# Side-chain replacements in a minibinder against a four helix bundle protein

The target is a four helix bundle protein from Bacteroidota.

Target sequence: MNTERKEFIEQFQNRTKKLAIDVILFSKLLPKTEEATIMKRQLLRSATSVAANYRAACRARSSAEFHSKISIVIEEADETLFWLELLEESGTTSRETASHLMKEATEILSVMAKARKNTTR

Starting binder sequence: MKLTLKLATKLLLFFARRLGRRDKDVGDEFERIGREFINEAEAAGNDRPNLSDYYANRLVKVVDDARDAGKISDDQADEAKELLQMLR

Modelled complex:
């Protein structure tokens, strides 16, 4: 693995970890209502799963394993975006508060979709 | 309810997929009934549909039968029911 690819992989691991941390901090500001508690639990699970599965993808020992792990990252990033949209649309959080996270989840999803497309199964 | 048809569709399909990872037939049945609801709302031009008792009861029955048969966990069943209440 050349230095340039190694730097990208490490930077993107940090980016997915930062999303997870930012979602954790965001979730602490949500109201304690039953609906918010349900959505918070789901959001936290999906956002942390993005980071964990990307790390696993970077340690994959085959193209098939990488493709499989990236597929999970894509699914969990899309779910993270979904829960943020639901929180915003339900009025549980404002668009202003959620927009940065929604943008970041969307960008991670886009990058991972390209990585999977470029991977031979 | 306040959810768009698009988000309600995404929510129902995500949960059907989760159930299907435990048991394919449970996931497929949940999805089938969920899609009936979505298609009915779409045909009526209802962009923000509420989950009626008719669909809610049918989806709850799928979940309860699956739990009672050991095909899904109690936690999965509880989560599915909480989700359905959000669509009411």
């Amino acid at each position: 693995m050349n230095t340039e690819r190694k730097e990208f992989i490490e930077q993107f691991q940090n980016r997915t970890k930062k999303l997870a941390i930012d979602v954790i901090l965001f979730s602490k500001l949500l109201p304690k209502t039953e609906e918010a508690t349900i959505m918070k639990r789901q959001l936290l699970r999906s956002a942390t799963s993005v980071a964990a599965n990307y790390r696993a993808a970077c340690r994959a020992r085959s193209s098939a394993e990488f493709h499989s792990k990236i597929s999970i990252v894509i699914e969990e990033a899309d779910e993270t975006l979904f829960w943020l949209e639901l929180l915003e649309e339900s009025g549980t959080t404002s668009r202003e508060t959620a927009s940065h996270l929604m943008k970041e989840a969307t960008e991670i999803l886009s990058v991972m979709a390209k990585a999977r497309k470029n991977t031979t199964r | 309810m306040k959810l768009t048809l698009k988000l309600a569709t995404k929510l129902l399909l995500f949960f059907a997929r989760r159930l299907g990872r435990r048991d394919k037939d449970v996931g497929d049945e949940f999805e089938r009934i969920g899609r009936e609801f979505i298609n009915e709302a779409e045909a009526a031009g209802n962009d923000r549909p509420n989950l009626s008792d008719y669909y809610a009861n049918r989806l709850v029955k799928v979940v309860d039968d699956a739990r009672d048969a050991g095909k899904i966990s109690d936690d999965q069943a509880d989560e599915a029911k909480e989700l359905l209440q959000m669509l009411r």

All structures and effects described here are predicted by computation, and none has been measured in an experiment.

## R18→H

Replacing R18 in the binder's first helix with histidine brings a large predicted loss. The arginine forms a salt bridge with target E79 and a hydrogen bond to target Q42, despite lying near the target's positive R45. The mutant cannot be placed reliably on the target. Histidine, shorter and mostly uncharged, probably cannot sustain those bonds.

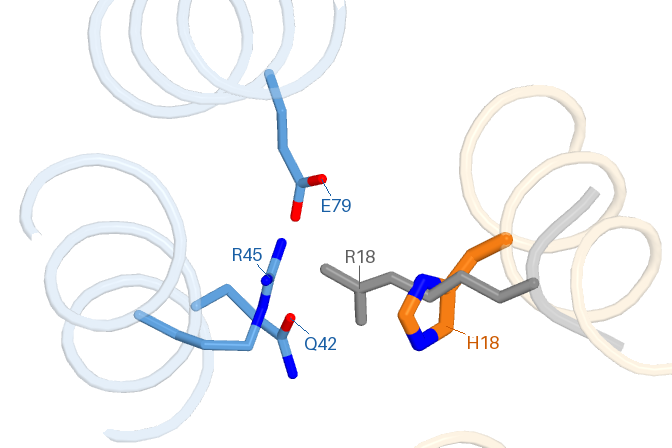
Binder R18→H beside target Q42, R45 and E79, with the old side chain gray, the new one orange and target residues blue. Dashes in these pictures mark polar contacts in a single prediction; the text follows the consensus of the predictions, so the two can differ.

## K2→R and M86→Y

With K2→R and M86→Y together, the predicted effect is strongly negative. Binder K2, in a loop, has no lasting partner, whereas M86 in helix 4 rests against target M39 and L86. No dependable arrangement emerges for the mutant. A rigid tyrosine may fit this nonpolar patch poorly, although the two replacements cannot be judged separately.

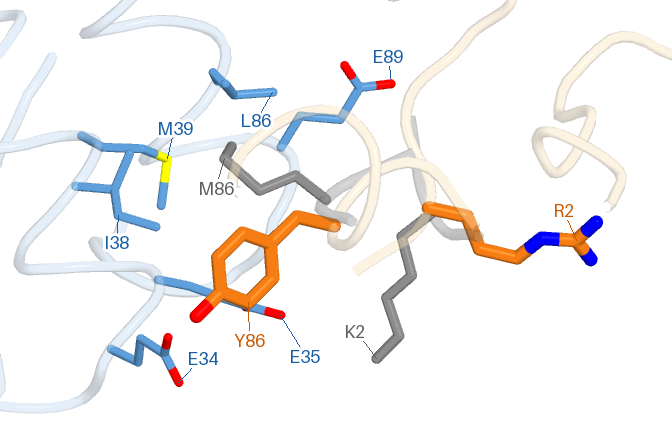
Binder M86→Y and K2→R, overlaid on the parent's pose, with target E34, E35, I38, M39, L86 and E89.

## F14→P

The F14→P mutant comes out far behind in the prediction. In the parent, this helix 1 ring lies against target D78, E79 and F82; with proline, the binder's placement becomes uncertain. Proline removes the aromatic surface and lacks the backbone NH that a helix uses, so packing and helix shape may both suffer.

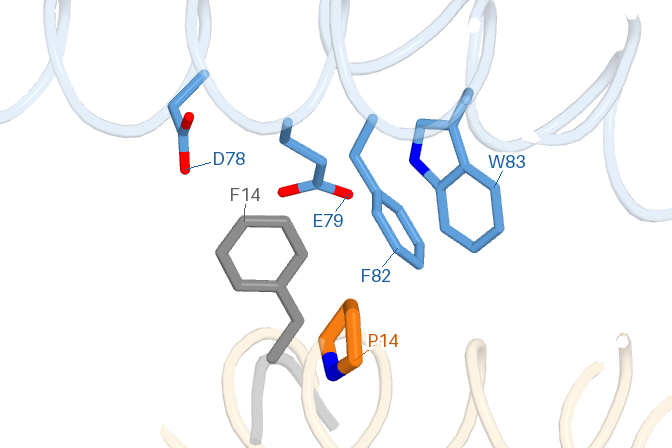
Binder F14→P with target D78, E79, F82 and W83.

## E79→R

Reversing a charge in binder helix 4 with E79→R gives a predicted gain, and this mutant becomes the parent sequence. Arginine keeps the glutamate's hydrogen bond to target Q42, adds a salt bridge with target E79 and lies against target R45 despite their shared charge.

The new bridge plausibly helps, but the whole binder also shifts. Its K10 leaves target F82 to pair with E89, its L7 reaches target S90, and its R18 takes over from R17 in pairing with target E75.

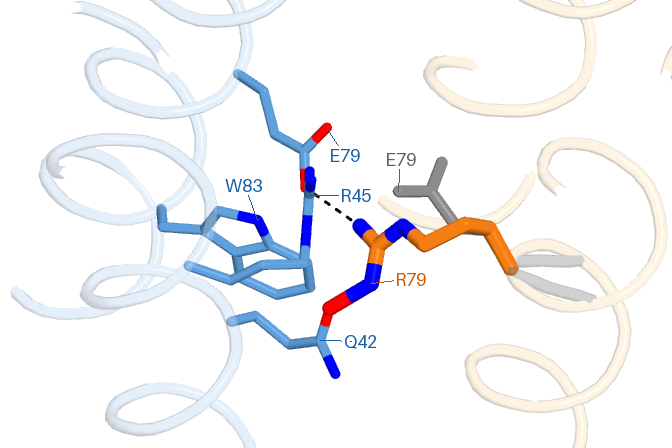
Binder E79→R with target Q42, R45, E79 and W83, the old binder superimposed on the new pose.

## K10→A and R79→E

Combining K10→A with the reversal R79→E is far inferior by the score. Binder position 10 loses its salt bridge with target E89, and the alanine only grazes target F82. Position 79 loses its bonds to target E79 and Q42, keeping marginal contact with Q42 and R45 as the binder moves. Losing charge pairs on both helices is a likely cause, though each replacement's share is unknown.

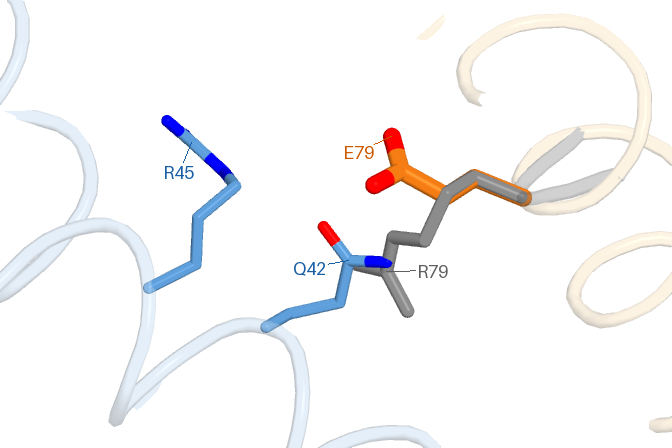
Binder R79→E with target Q42 and R45, the old binder superimposed on the new pose.

## L3→K

The predicted effect of L3→K is negative. In the parent, this loop leucine leans on target E35. Lysine might be expected to pair with that glutamate, yet it finds no stable partner, and binder R21 loses its bridge to target D78. An opposite charge on a flexible loop seems a poor substitute for the leucine's packing.

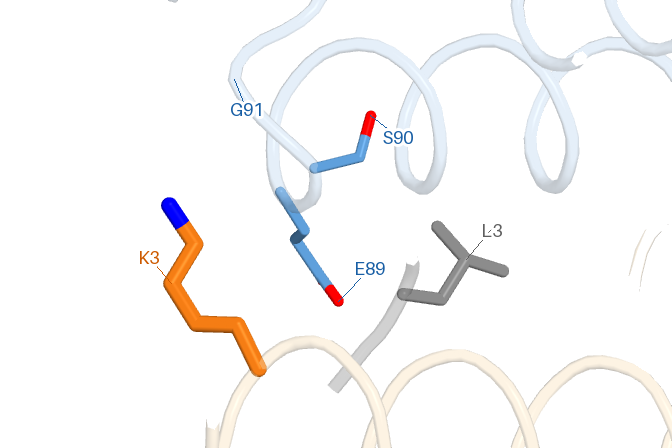
Binder L3→K with target E89, S90 and G91, the old binder superimposed on the new pose.

## K10→T and L83→K

The mutant carrying K10→T and L83→K comes out behind in the prediction. Binder T10 gives up the salt bridge with target E89 for packing against target F82 and L86. Binder K83 still touches target W83 and adds bonds to target Q42 and E79, but it also approaches the target's positive R45. The lost bridge, that repulsion or the cost of partly burying a charge could outweigh the added contacts.

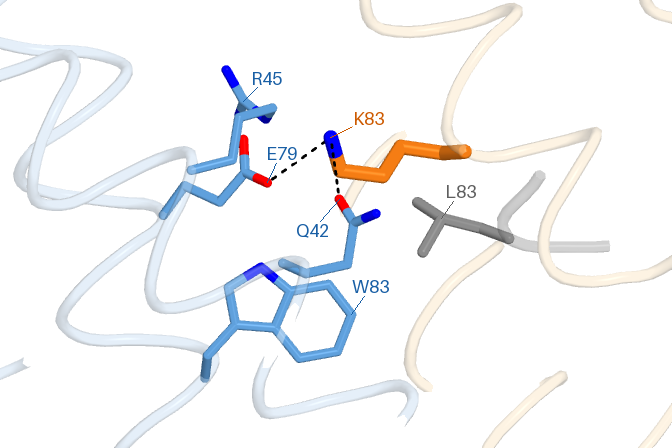
Binder L83→K with target Q42, R45, E79 and W83.

## R79→D

R79→D leaves the prediction essentially level, and the parent sequence keeps its arginine. Aspartate holds the hydrogen bond to target Q42, giving up both the attraction to target E79 and the repulsion from target R45. The binder resettles, bringing its F14 against target W83 and its R18 to target Q42. These adjustments may compensate, and a positive charge at position 79 is evidently not essential.

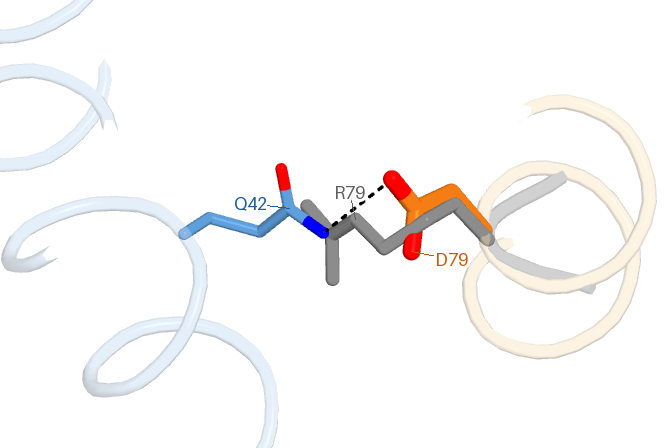
Binder R79→D with target Q42, the old binder superimposed on the new pose.

## K2→N and L7→R

A large predicted loss follows from K2→N with L7→R. In the parent, binder K2 touches target E35 and binder L7 sits against target L86 and S90; the mutant has no well-defined position on the target. Forcing a charged group against a target leucine is a plausible cause, but the replacement at position 2 may contribute.

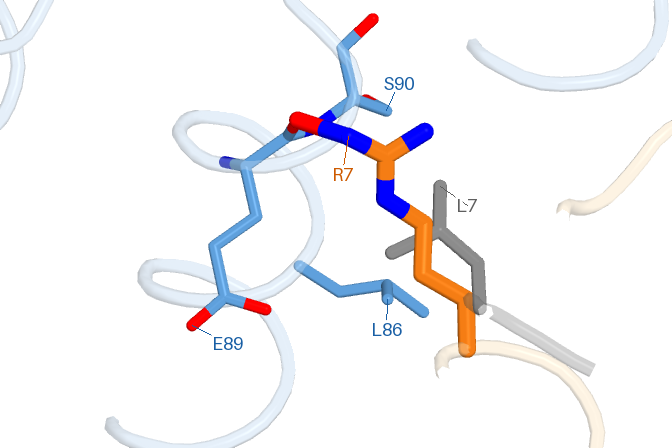
Binder L7→R with target L86, E89 and S90.

## R79→W

By the score, R79→W is far inferior to the parent sequence. Tryptophan merely brushes target R41 and Q42, reproducing neither the arginine's hydrogen bond to Q42 nor its bridge to target E79. The binder shifts, and its K10 and R18 lose their bridges to target E89 and E75, respectively. A bulky ring appears ill suited to this polar region.

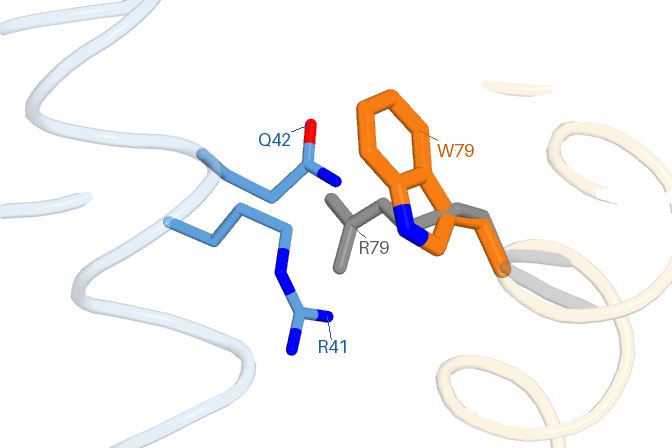
Binder R79→W with target R41 and Q42, the old binder superimposed on the new pose.

## R21→Q

The predicted effect of R21→Q is about neutral, and the replacement is not retained. The helix 1 arginine pairs with target D78, whereas glutamine makes no persistent contact. Binder R18 moves its own salt bridge from target E75 to D78 and hydrogen bonds to the E75 backbone, apparently covering for its neighbor.

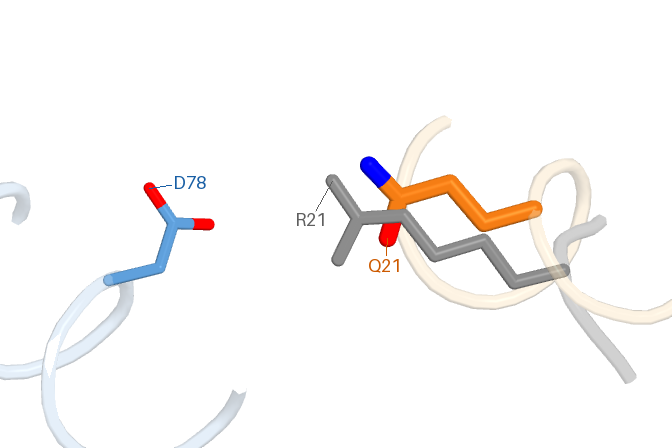
Binder R21→Q with target D78.

## M1→S and M86→L

Together, M1→S and M86→L come out ahead in the prediction, and both enter the parent sequence. Neither residue at binder position 1 engages the target consistently. Binder L86 keeps the methionine's contacts with target I38 and W83 and adds target E35 and M39, while binder K2 gains a salt bridge with target E34. Branched leucine may fit this largely nonpolar patch better, although an indirect contribution from S1 cannot be excluded.

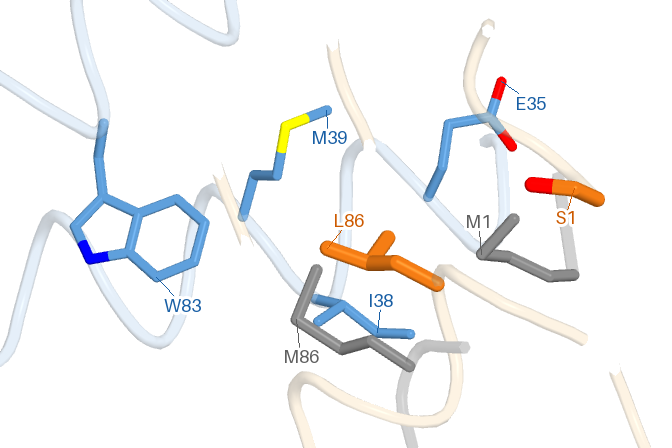
Binder M86→L and M1→S with target E35, I38, M39 and W83.

## R79→Y and L86→K

For R79→Y with L86→K, the predicted effect is strongly negative, and no trustworthy complex results. Tyrosine cannot form the arginine's salt bridge with target E79, and lysine brings a charge to where leucine meets target I38, M39 and W83. Either change, or both, could be responsible.

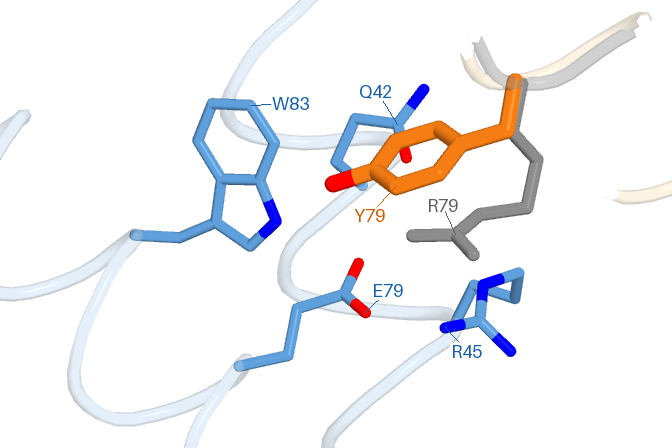
Binder R79→Y, overlaid on the parent's pose, with target Q42, R45, E79 and W83.

## L83→A

Trimming a helix 4 side chain with L83→A yields a large predicted gain, and the mutant becomes the parent sequence. Alanine touches target W83 just as leucine does, so the differences show up in its neighbors. Binder R79 adds a salt bridge with target E76, and its hydrogen bond to target Q42 now involves the backbone. Binder E82 gains a bridge to target R45. The smaller side chain probably lets the helix settle so that these charged groups reach their partners.

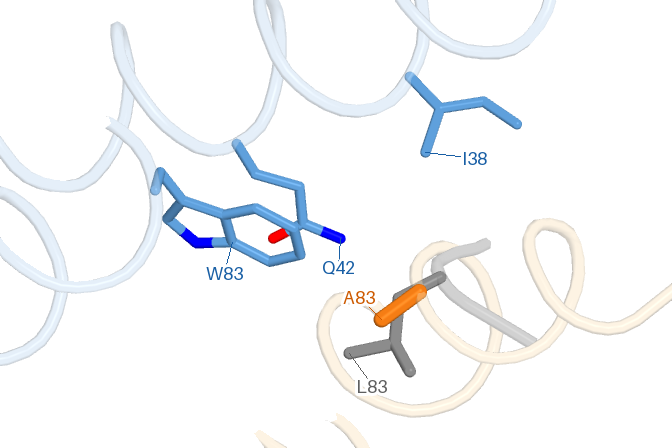
Binder L83→A with target I38, Q42 and W83.

## L11→R and R79→E

The pairing of L11→R and R79→E falls far behind in the prediction, leaving the binder's placement unresolved. Binder L11 lies against the rings of target F82 and W83, an unpromising place to bury a charge. Glutamate at binder position 79 also forfeits the bridges to target E76 and E79. Both are plausible liabilities, and this mutant does not separate them.

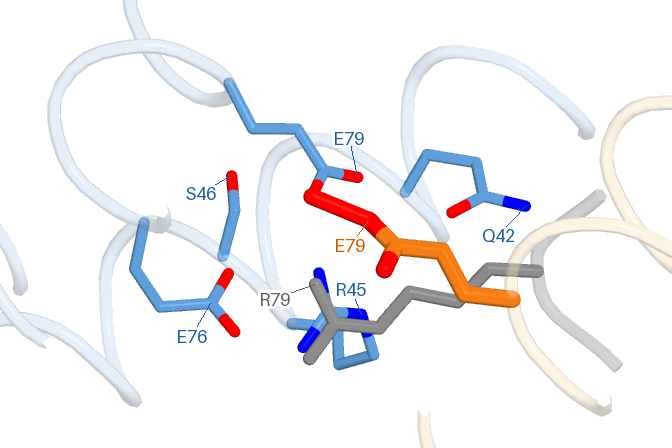
Binder R79→E with target Q42, R45, S46, E76 and E79.

## R79→D with S1, A83 and L86 in place

In this parent sequence, R79→D produces a predicted loss. Aspartate preserves the backbone hydrogen bond to target Q42 and pairs with target R45, but the bridges to target E76 and E79 disappear, as does the one between binder E82 and R45. The same replacement is neutral in the earlier parent; it probably costs more here because a richer network of charges has formed around the arginine.

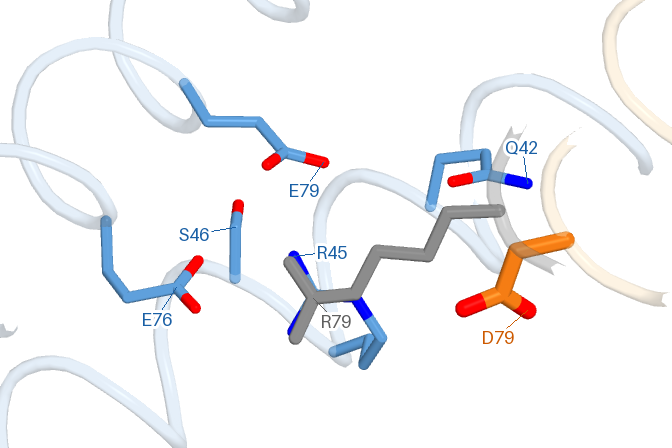
Binder R79→D with target Q42, R45, S46, E76 and E79.

## The design with M1→S, E79→R, L83→A and M86→L

The best design of the series carries these four replacements. It is far superior to the starting binder by the score, and its interface is predicted with confidence.

Final binder sequence: SKLTLKLATKLLLFFARRLGRRDKDVGDEFERIGREFINEAEAAGNDRPNLSDYYANRLVKVVDDARDAGKISDDQADRAKEALQLLR

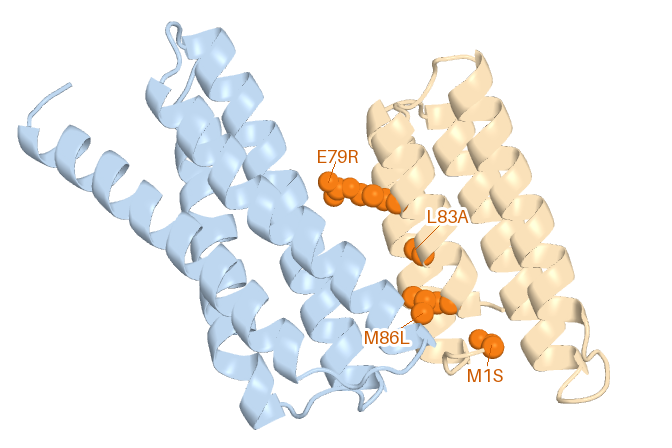
The whole final complex, with the target pale blue, the binder pale orange and the side chains that differ from the start as orange spheres.

## What this target wants from a binder

The predictions favor a nonpolar center built from two binder helices. On helix 1, L7 meets target L86, while L11, F14 and F15 between them cover target F82 and W83. On helix 4, a small alanine is preferred at position 83, against target W83, and leucine at 86 suits the patch around target I38 and M39.

Around this center, the predictions favor complementary charges. Binder K2, K10, R18 and R22 pair with target E34, E89, E79 and E75, respectively, while binder D75 and E82 face the basic patch of target R41 and R45. At binder position 79, arginine reaches target E76 and E79, although its advantage over aspartate depends on the surrounding sequence. Binder R21 appears dispensable.

The predictions disfavor histidine at binder position 18, proline at 14, tryptophan at 79 and lysine at 3. Charged residues at 7, 11, 83 or 86, and tyrosine at 79 or 86, also look unfavorable, though that evidence comes only from double mutants.